Designing a minibinder against an Acetobacter heme oxygenase

The target, a biliverdin-producing heme oxygenase from Acetobacter, or possibly one domain of it: MTSLAAYKRYLASILALRGGVESCFQHISWPDFFEGWHPTTLLPVLNQDARDMAISPDVFSSVALPATISALMGMVYVVEGASLGAQILVKQASLLGLGEEFGARHLFVQSGSLDNWKVFLSLLDKTPAFDKEQAVDSARNLFCSALDAVKKVDAQQGLLHG

The starting design, an 83-residue minibinder: MSFKELYKEFSKDLDEILNDNDSIDDDEKLEKLMELREKTFPLVFDSLANGKGDIEEMFRYFEAFLSGQLDAFFEIKSKRKKK

Predicted structure:
Amino acid sequence: MTSLAAYKRYLASILALRGGVESCFQHISWPDFFEGWHPTTLLPVLNQDARDMAISPDVFSSVALPATISALMGMVYVVEGASLGAQILVKQASLLGLGEEFGARHLFVQSGSLDNWKVFLSLLDKTPAFDKEQAVDSARNLFCSALDAVKKVDAQQGLLHG
Amino acid sequence: MSFKELYKEFSKDLDEILNDNDSIDDDEKLEKLMELREKTFPLVFDSLANGKGDIEEMFRYFEAFLSGQLDAFFEIKSKRKKK
């Protein structure tokens, strides 16, 4: 499970996804009820981790702008929900000798942003006329983008050779 | 363990939480969903990194989680408004 090669695949994949997502988020006018809050930005520390692991970020996912506030909330769910698993992944990275100062910075940022997840839940509670299907569809599209990034990374790294 | 076997086991655990064999409250349901997500998502990702994942099955699993977490969240909200 936890090998350096597997971690590099994961890192390349999340970098490809975050490149697309954070590019998309730069064009969003965040709703007034967010009161200045926005999702955690990981790309700067991901780029640092990529340099540590000698990974060139050549592939970024294509992420469409959300058409509605409910679709926006679905995208934010995926992005901020990943922080719930980060504490487990921190332990796996630590077993490989990676950490907050080398190769796994983004995981420590994610595991330290649990308050952002709680802020998201309060915003979800305040979202007027919330449409669950729009949120789920938007999240599905983002998961598709993540899976496409994994496929592209695997093709580039020659994972079919073993 | 194959991803197909992992998916079946994880989906069974998810369904047990969502379909409430013992009528747990929605706060407890949401908490159990978070715990299961933390347990299972790294294992699903590891299976894919080792070339053993089925993209569509992983997809359905992640989507089922989102749908279930939203349902639990809005059931809590709905019950609070009735009080």
């Amino acid at each position: 499970m936890t090998s350096l090669a597997a971690y590099k695949r994961y890192l390349a994949s999340i970098l490809a996804l975050r490149g697309g997502v954070e590019s998309c988020f730069q064009h969003i006018s965040w709703p007034d009820f967010f009161e200045g809050w926005h999702p955690t930005t990981l790309l700067p520390v991901l780029n640092q981790d990529a340099r540590d692991m000698a990974i060139s970020p050549d592939v970024f996912s294509s992420v469409a702008l959300p058409a509605t506030i409910s679709a926006l909330m679905g995208m934010v769910y995926v992005v901020e929900g990943a922080s719930l698993g980060a504490q487990i992944l921190v332990k796996q990275a630590s077993l490989l000798g990676l950490g907050e100062e080398f190769g796994a910075r983004h995981l420590f940022v994610q595991s330290g942003s649990l308050d952002n997840w709680k802020v998201f839940l309060s915003l979800l509670d305040k979202t007027p006329a919330f449409d669950k299907e729009q949120a789920v569809d938007s999240a599905r599209n983002l998961f598709c983008s993540a899976l496409d990034a994994v496929k592209k990374v695997d093709a580039q790294q020659g994972l079919l050779h073993g | 363990m194959s991803f197909k076997e992992l998916y079946k086991e994880f989906s069974k655990d998810l369904d047990e939480i969502l379909n409430d064999n013992d009528s747990i409250d929605d706060d407890e349901k949401l908490e159990k969903l978070m715990e299961l997500r933390e347990k299972t998502f790294p294992l699903v990702f590891d299976s894919l990194a080792n070339g053993k994942g089925d993209i569509e099955e992983m997809f359905r699993y992640f989507e089922a989680f989102l749908s279930g977490q939203l349902d639990a969240f809005f059931e809590i909200k709905s019950k609070r408004k009735k009080k």

The site is mostly helical, and the binder meets it with its second and third helices. The second lies across the target's Tyr10, Gly81, Leu84, Ile88 and Trp117. The third runs from the target's Leu147 and Phe143, past Arg140, Val136 and Tyr77, to Leu121, Leu124, Asp125, Phe130 and Lys132. Every structure and outcome here is computed, and none rests on a binding measurement.

Each step changes the binder, starting from the best design so far, and is compared with that design.

1. Q: Could you tell me whether F74W is likely to hurt the interaction with the target? A: No, the predicted interaction stays about the same. The binder's Phe74, on the third helix, rests against the target's Leu124 and Phe130. Tryptophan keeps the contact with Phe130 but gives up Leu124, so the larger ring seems to fit without adding anything. Phe74 stays.

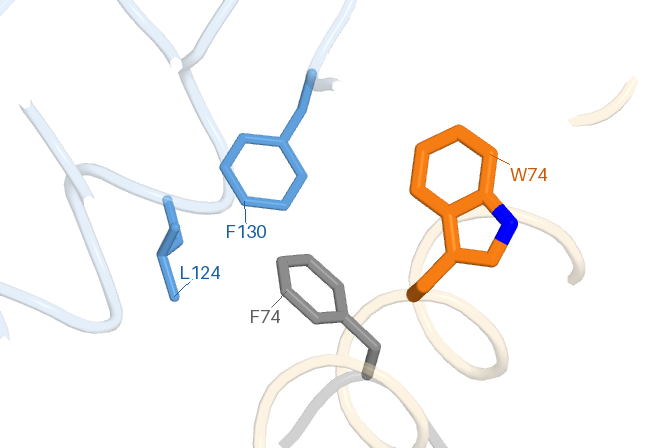
F74W beside Leu124 and Phe130, with the old side chain in gray, the new one in orange and target residues in blue. Only one of the repeated predictions is pictured each time, with dashes for its possible hydrogen bonds; a bond that most other predictions lack is treated as absent in the text.

2. Q: Where does E63D+Q69V land relative to the best design so far? A: Below it in predicted binding. On the binder's third helix, Glu63 touches the target's Val136 and forms a salt bridge with Arg140, while Gln69 hydrogen-bonds to the target's Tyr77 and lies against it. The variant cannot be placed reliably, so its contacts are unknown. Aspartate keeps the charge but has less reach, and valine cannot make a side-chain hydrogen bond and suits helices poorly. Either could be responsible, and neither is kept.

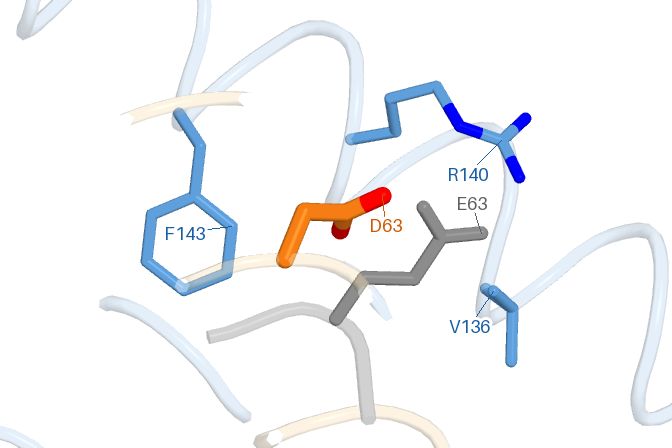
E63D near the target's Val136, Arg140 and Phe143, with the variant laid onto the earlier design's pose.

3. Q: What is the expected binding outcome of F59M+F74Y? A: Binding is predicted to be impaired. The binder's Phe59, on the third helix, covers the target's Phe143 and Leu147, and Phe74 meets the target's Leu124 and Phe130. Methionine replaces a flat ring with a flexible chain, while tyrosine brings a hydroxyl to a nonpolar patch. No dependable pose emerges, and the two effects cannot be separated. Both phenylalanines remain.

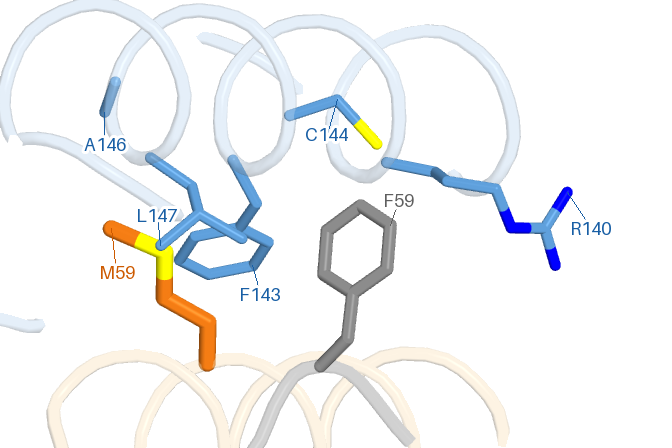
F59M with the target's Arg140, Phe143, Cys144, Ala146 and Leu147.

4. Q: Any binding benefit from A49G? A: None; it is a predicted liability. The binder's Ala49, on the second helix, only grazes the target's Ala6 and Arg9, and the glycine variant has no well-defined placement. So light a contact hardly explains the loss. Glycine's flexibility may instead loosen the helix. Ala49 is retained.

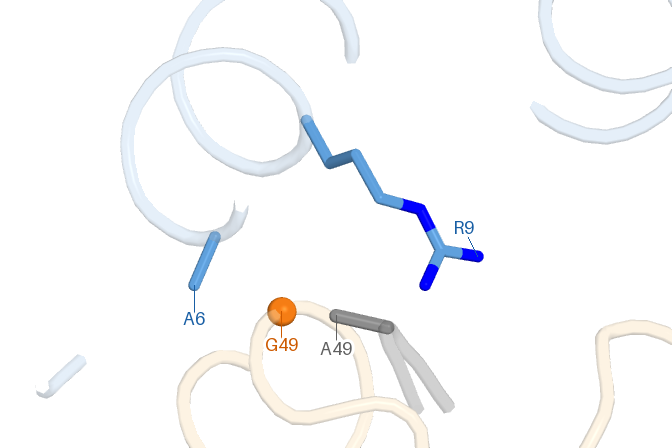
A49G next to the target's Ala6 and Arg9.

5. Q: Is L70E predicted to be affinity-enhancing, affinity-reducing or neutral? A: Affinity-reducing, by prediction. The binder's Leu70, on the third helix, nestles against the target's Leu124 and Phe130. With glutamate, the docking becomes uncertain. Although the target's Lys132 is nearby, a carboxylate probably fits this greasy spot poorly, since it must shed water to enter. The change is dropped.

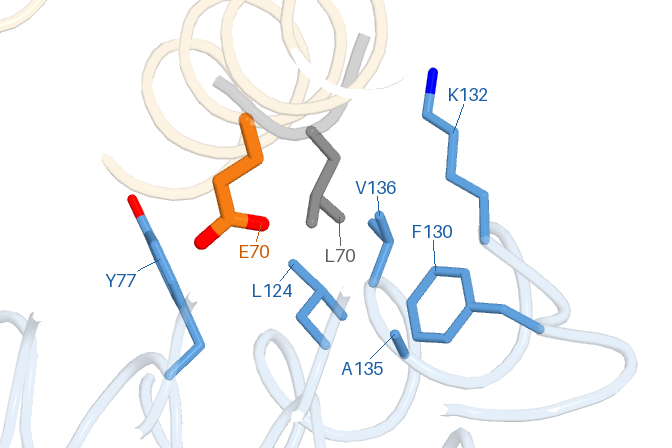
L70E among the target's Tyr77, Leu124, Phe130, Lys132 and Val136, with the variant laid onto the earlier design's pose.

6. Q: Is the M34R variant predicted to bind less well than the best design so far? A: No, better binding is predicted. The binder's Met34, on the second helix, leans on the target's Leu84 and Trp117, whereas arginine merely brushes Trp117. The contacts do not explain the gain, though a charged side chain may be more comfortable at a partly exposed position. M34R is carried forward in the new best design so far.

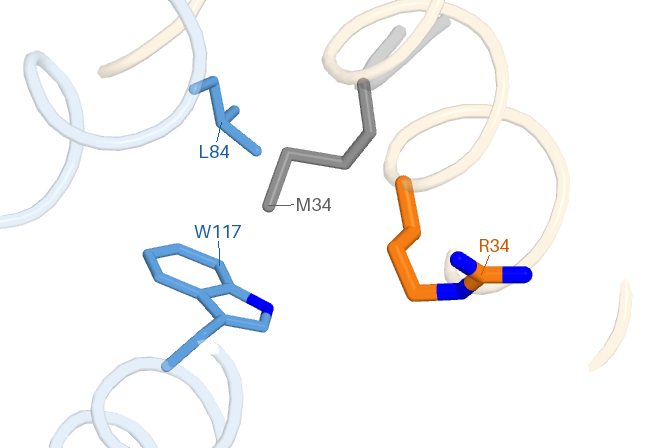
M34R beside the target's Leu84 and Trp117.

7. Q: Could you say whether I55E+S67I is likely to hurt the interaction? A: Yes, it is predicted to hurt it badly. On the binder's third helix, Ile55 sits against the target's Leu147 and Val150, and Ser67 hydrogen-bonds to the target's Lys132. The pair puts a charge at a nonpolar contact and removes a hydrogen-bonding hydroxyl. Both are plausible costs, but they are tried together and the resulting pose is unreliable. Neither change is adopted.

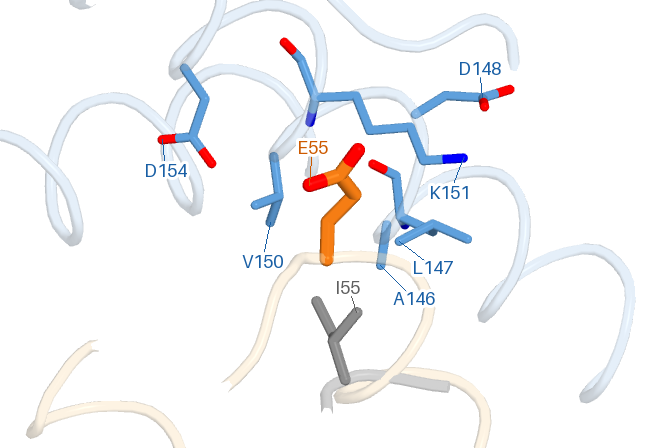
I55E near the target's Leu147, Asp148, Val150 and Lys151, with the variant laid onto the earlier design's pose.

8. Q: Where does F62K land relative to the best design so far? A: Far below it in predicted binding. The binder's Phe62, on the third helix, meets the target's Phe143, one aromatic side chain against another. The lysine variant finds no convincing position on the target. Losing the ring and placing a charge in nonpolar surroundings probably both count against it. Phe62 stays.

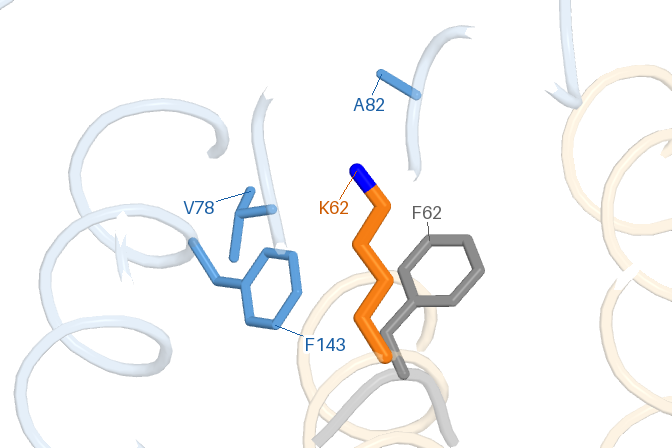
F62K with the target's Val78, Ala82 and Phe143, the variant laid onto the earlier design's pose.

9. Q: What binding outcome is expected for Q69A+F74L? A: Binding is expected to be severely impaired. The binder's Gln69 now hydrogen-bonds to the target's Tyr77 and touches Trp117, while its Phe74 still meets the target's Leu124 and Phe130. Alanine gives up the amide and most of the reach, and leucine gives up the aromatic face. The modelled complex is too uncertain to show which matters more. Both changes are discarded.

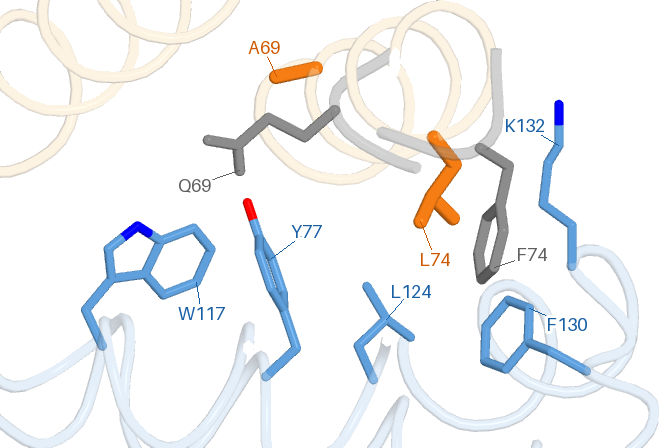
Q69A+F74L with the target's Tyr77, Trp117, Leu124, Phe130 and Lys132, the variant laid onto the earlier design's pose.

10. Q: Any binding benefit from L70Y? A: None; it is predicted to be a serious liability. The binder's Leu70 is tucked among the target's Leu124, Phe130 and Lys132, and the tyrosine variant lacks a trustworthy pose. The long, rigid ring and its hydroxyl may not fit there. Together with L70E, this suggests a spot that suits a nonpolar side chain of modest size. Leu70 is kept.

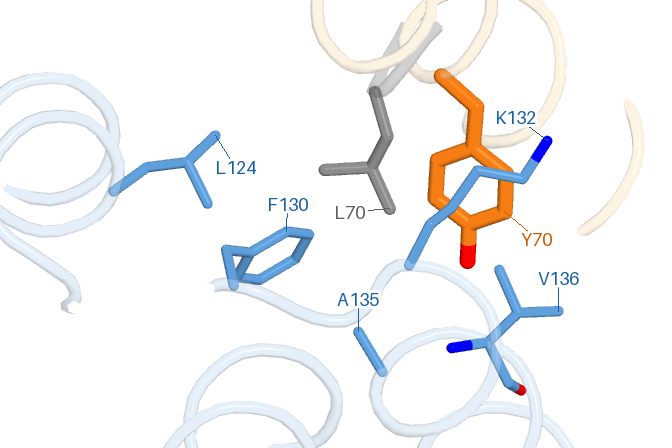
L70Y among the target's Leu124, Phe130, Lys132, Ala135 and Val136, with the variant laid onto the earlier design's pose.

11. Q: How would you classify the effect of R37A+D46S on predicted affinity? A: It reduces predicted affinity. On the binder's second helix, Arg37 now stretches over the target's Leu84 and Trp117, while alanine only skims Leu84. The binder's Asp46 touches the target's Ile88 and hydrogen-bonds to Gln92; serine keeps the bond but loses Ile88. Elsewhere, the binder's Arg34, Glu38 and Phe41 gain contact with the target's Trp117, Leu84 and Gly81, respectively, and its Phe45 leaves the target's Gly85. These adjustments apparently do not make up for the shorter side chains, though neither change can be singled out. Arg37 and Asp46 remain.

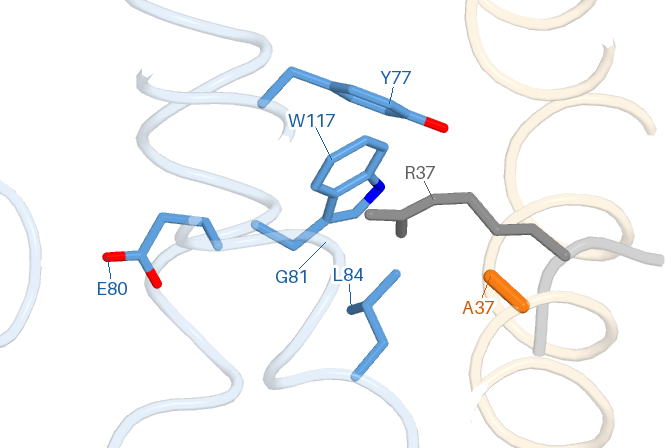
R37A near the target's Tyr77, Glu80, Gly81, Leu84 and Trp117.

12. Q: Would the I55M+F74I variant be expected to bind less well than the best design so far? A: Yes, much weaker binding is predicted. The binder's Ile55 contacts the target's Leu147 and Val150, and its Phe74 contacts the target's Leu124 and Phe130. Both replacements are nonpolar, yet no reliable complex results. Shape may therefore matter as well as greasiness at one or both positions: methionine is unbranched and flexible, and isoleucine has no ring. The pair is set aside.

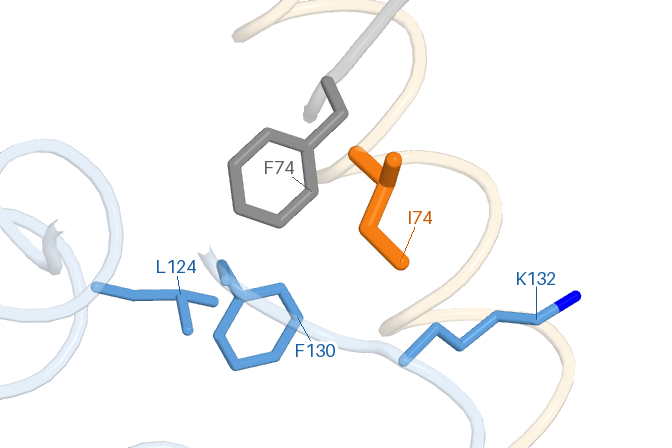
F74I beside the target's Leu124, Phe130 and Lys132.

13. Q: Could you let me know whether E63L is likely to hurt the interaction? A: Yes, a large loss is predicted. The binder's Glu63 lies along the target's Arg140 and pairs with its charge. Leucine cannot form that salt bridge, and the variant's placement is doubtful. This single change, along with the earlier pair containing E63D, fits a need for both negative charge and reach, although only leucine is tried alone. Glu63 stays.

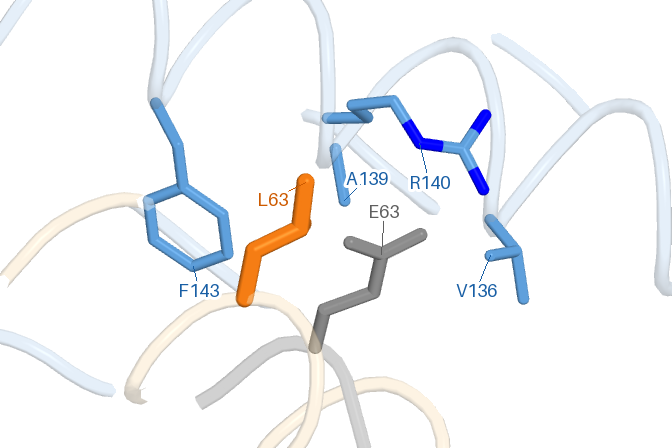
E63L near the target's Val136, Ala139, Arg140 and Phe143, with the variant laid onto the earlier design's pose.

14. Q: Where does F73H+K81R land relative to the best design so far? A: Far above it in predicted binding. The binder's Phe73, on the third helix, touches the target's Leu121, Leu124 and Asp125. Histidine gives up Leu121, keeps Leu124 and hydrogen-bonds to Asp125. Farther along that helix, neither Lys81 nor Arg81 holds a lasting contact with the target, and on the second helix the binder's Phe45 loses touch with the target's Gly85. A polar ring that can bond to the aspartate is a plausible source of the gain, but K81R may contribute indirectly. Both changes enter the new best design so far.

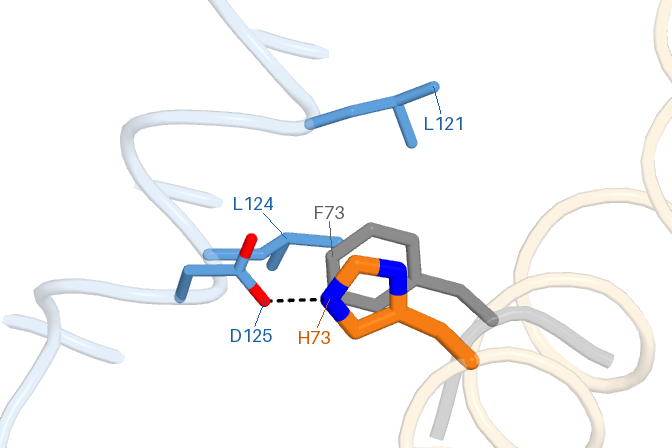
F73H with the target's Leu121, Leu124 and Asp125.

15. Q: What is the expected binding outcome of K77I? A: Binding is predicted to be greatly impaired. The binder's Lys77, on the third helix, hydrogen-bonds to the backbone of the target's Asp125. Isoleucine instead presses against Leu124 and Asp125, and the whole binder shifts. Its Arg37 gains a hydrogen bond to the target's Tyr77, its Glu56 a salt bridge with Lys151, and its Glu63 a contact with Phe143. Meanwhile, its Phe41, Pro42 and Phe45 come away from the target's Tyr77, Leu84 and Gly81, respectively. The lysine's bond may help hold the binder in register, and the new contacts seem a poor exchange. Lys77 is retained.

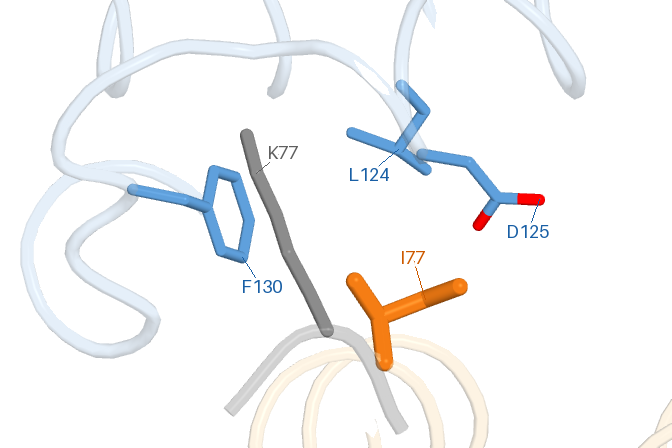
K77I near the target's Leu124, Asp125 and Phe130, with the old binder laid onto the new pose.

The best design overall comes from step 14 and carries M34R+F73H+K81R. It is predicted to bind far better than the starting design, with a confidently modelled interface.

Its sequence: MSFKELYKEFSKDLDEILNDNDSIDDDEKLEKLRELREKTFPLVFDSLANGKGDIEEMFRYFEAFLSGQLDAHFEIKSKRRKK

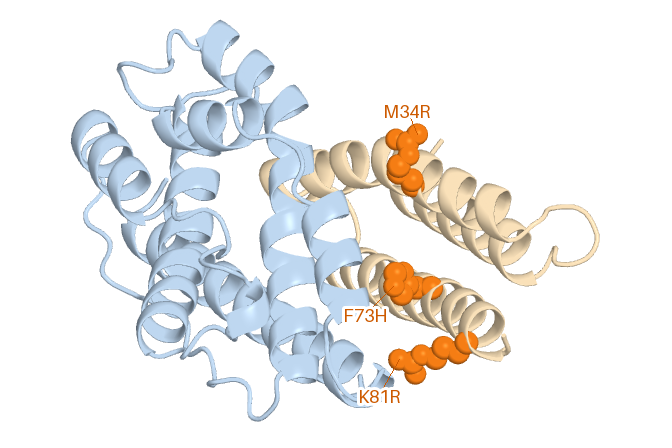
The whole final complex, with the target in pale blue, the binder in pale orange and the side chains that differ from the start as orange spheres.

What does this target want from a binder? The predictions favor a third helix with well-fitted nonpolar side chains. Single changes support an aromatic Phe62 against the target's Phe143 and a compact Leu70 against Leu124 and Phe130. The binder's Ile55 and Phe59, by the target's Leu147, also look worth keeping, though they are changed only in pairs. Position 74 appears to suit phenylalanine or tryptophan against the target's Phe130.

Around these, the predictions favor polar side chains with specific partners. The binder's Glu63 should reach the target's Arg140, and its Lys77 the backbone of Asp125. His73, introduced together with Arg81, bonds to Asp125 too. The binder's Ser67 and Asp71 engage the target's Lys132, and its Gln69 rests on Trp117, though none is tested alone.

On the second helix, the predictions favor arginine over methionine at 34, alanine over glycine at 49, and keeping Arg37 and Asp46. The binder's untested Phe41, Pro42 and Phe45 cover the target's Tyr77 and the stretch from Gly81 to Ile88. The changes to avoid, on these predictions, are charges at the nonpolar positions 62 and 70, a bulky tyrosine at 70, and greasy replacements for Glu63 or Lys77.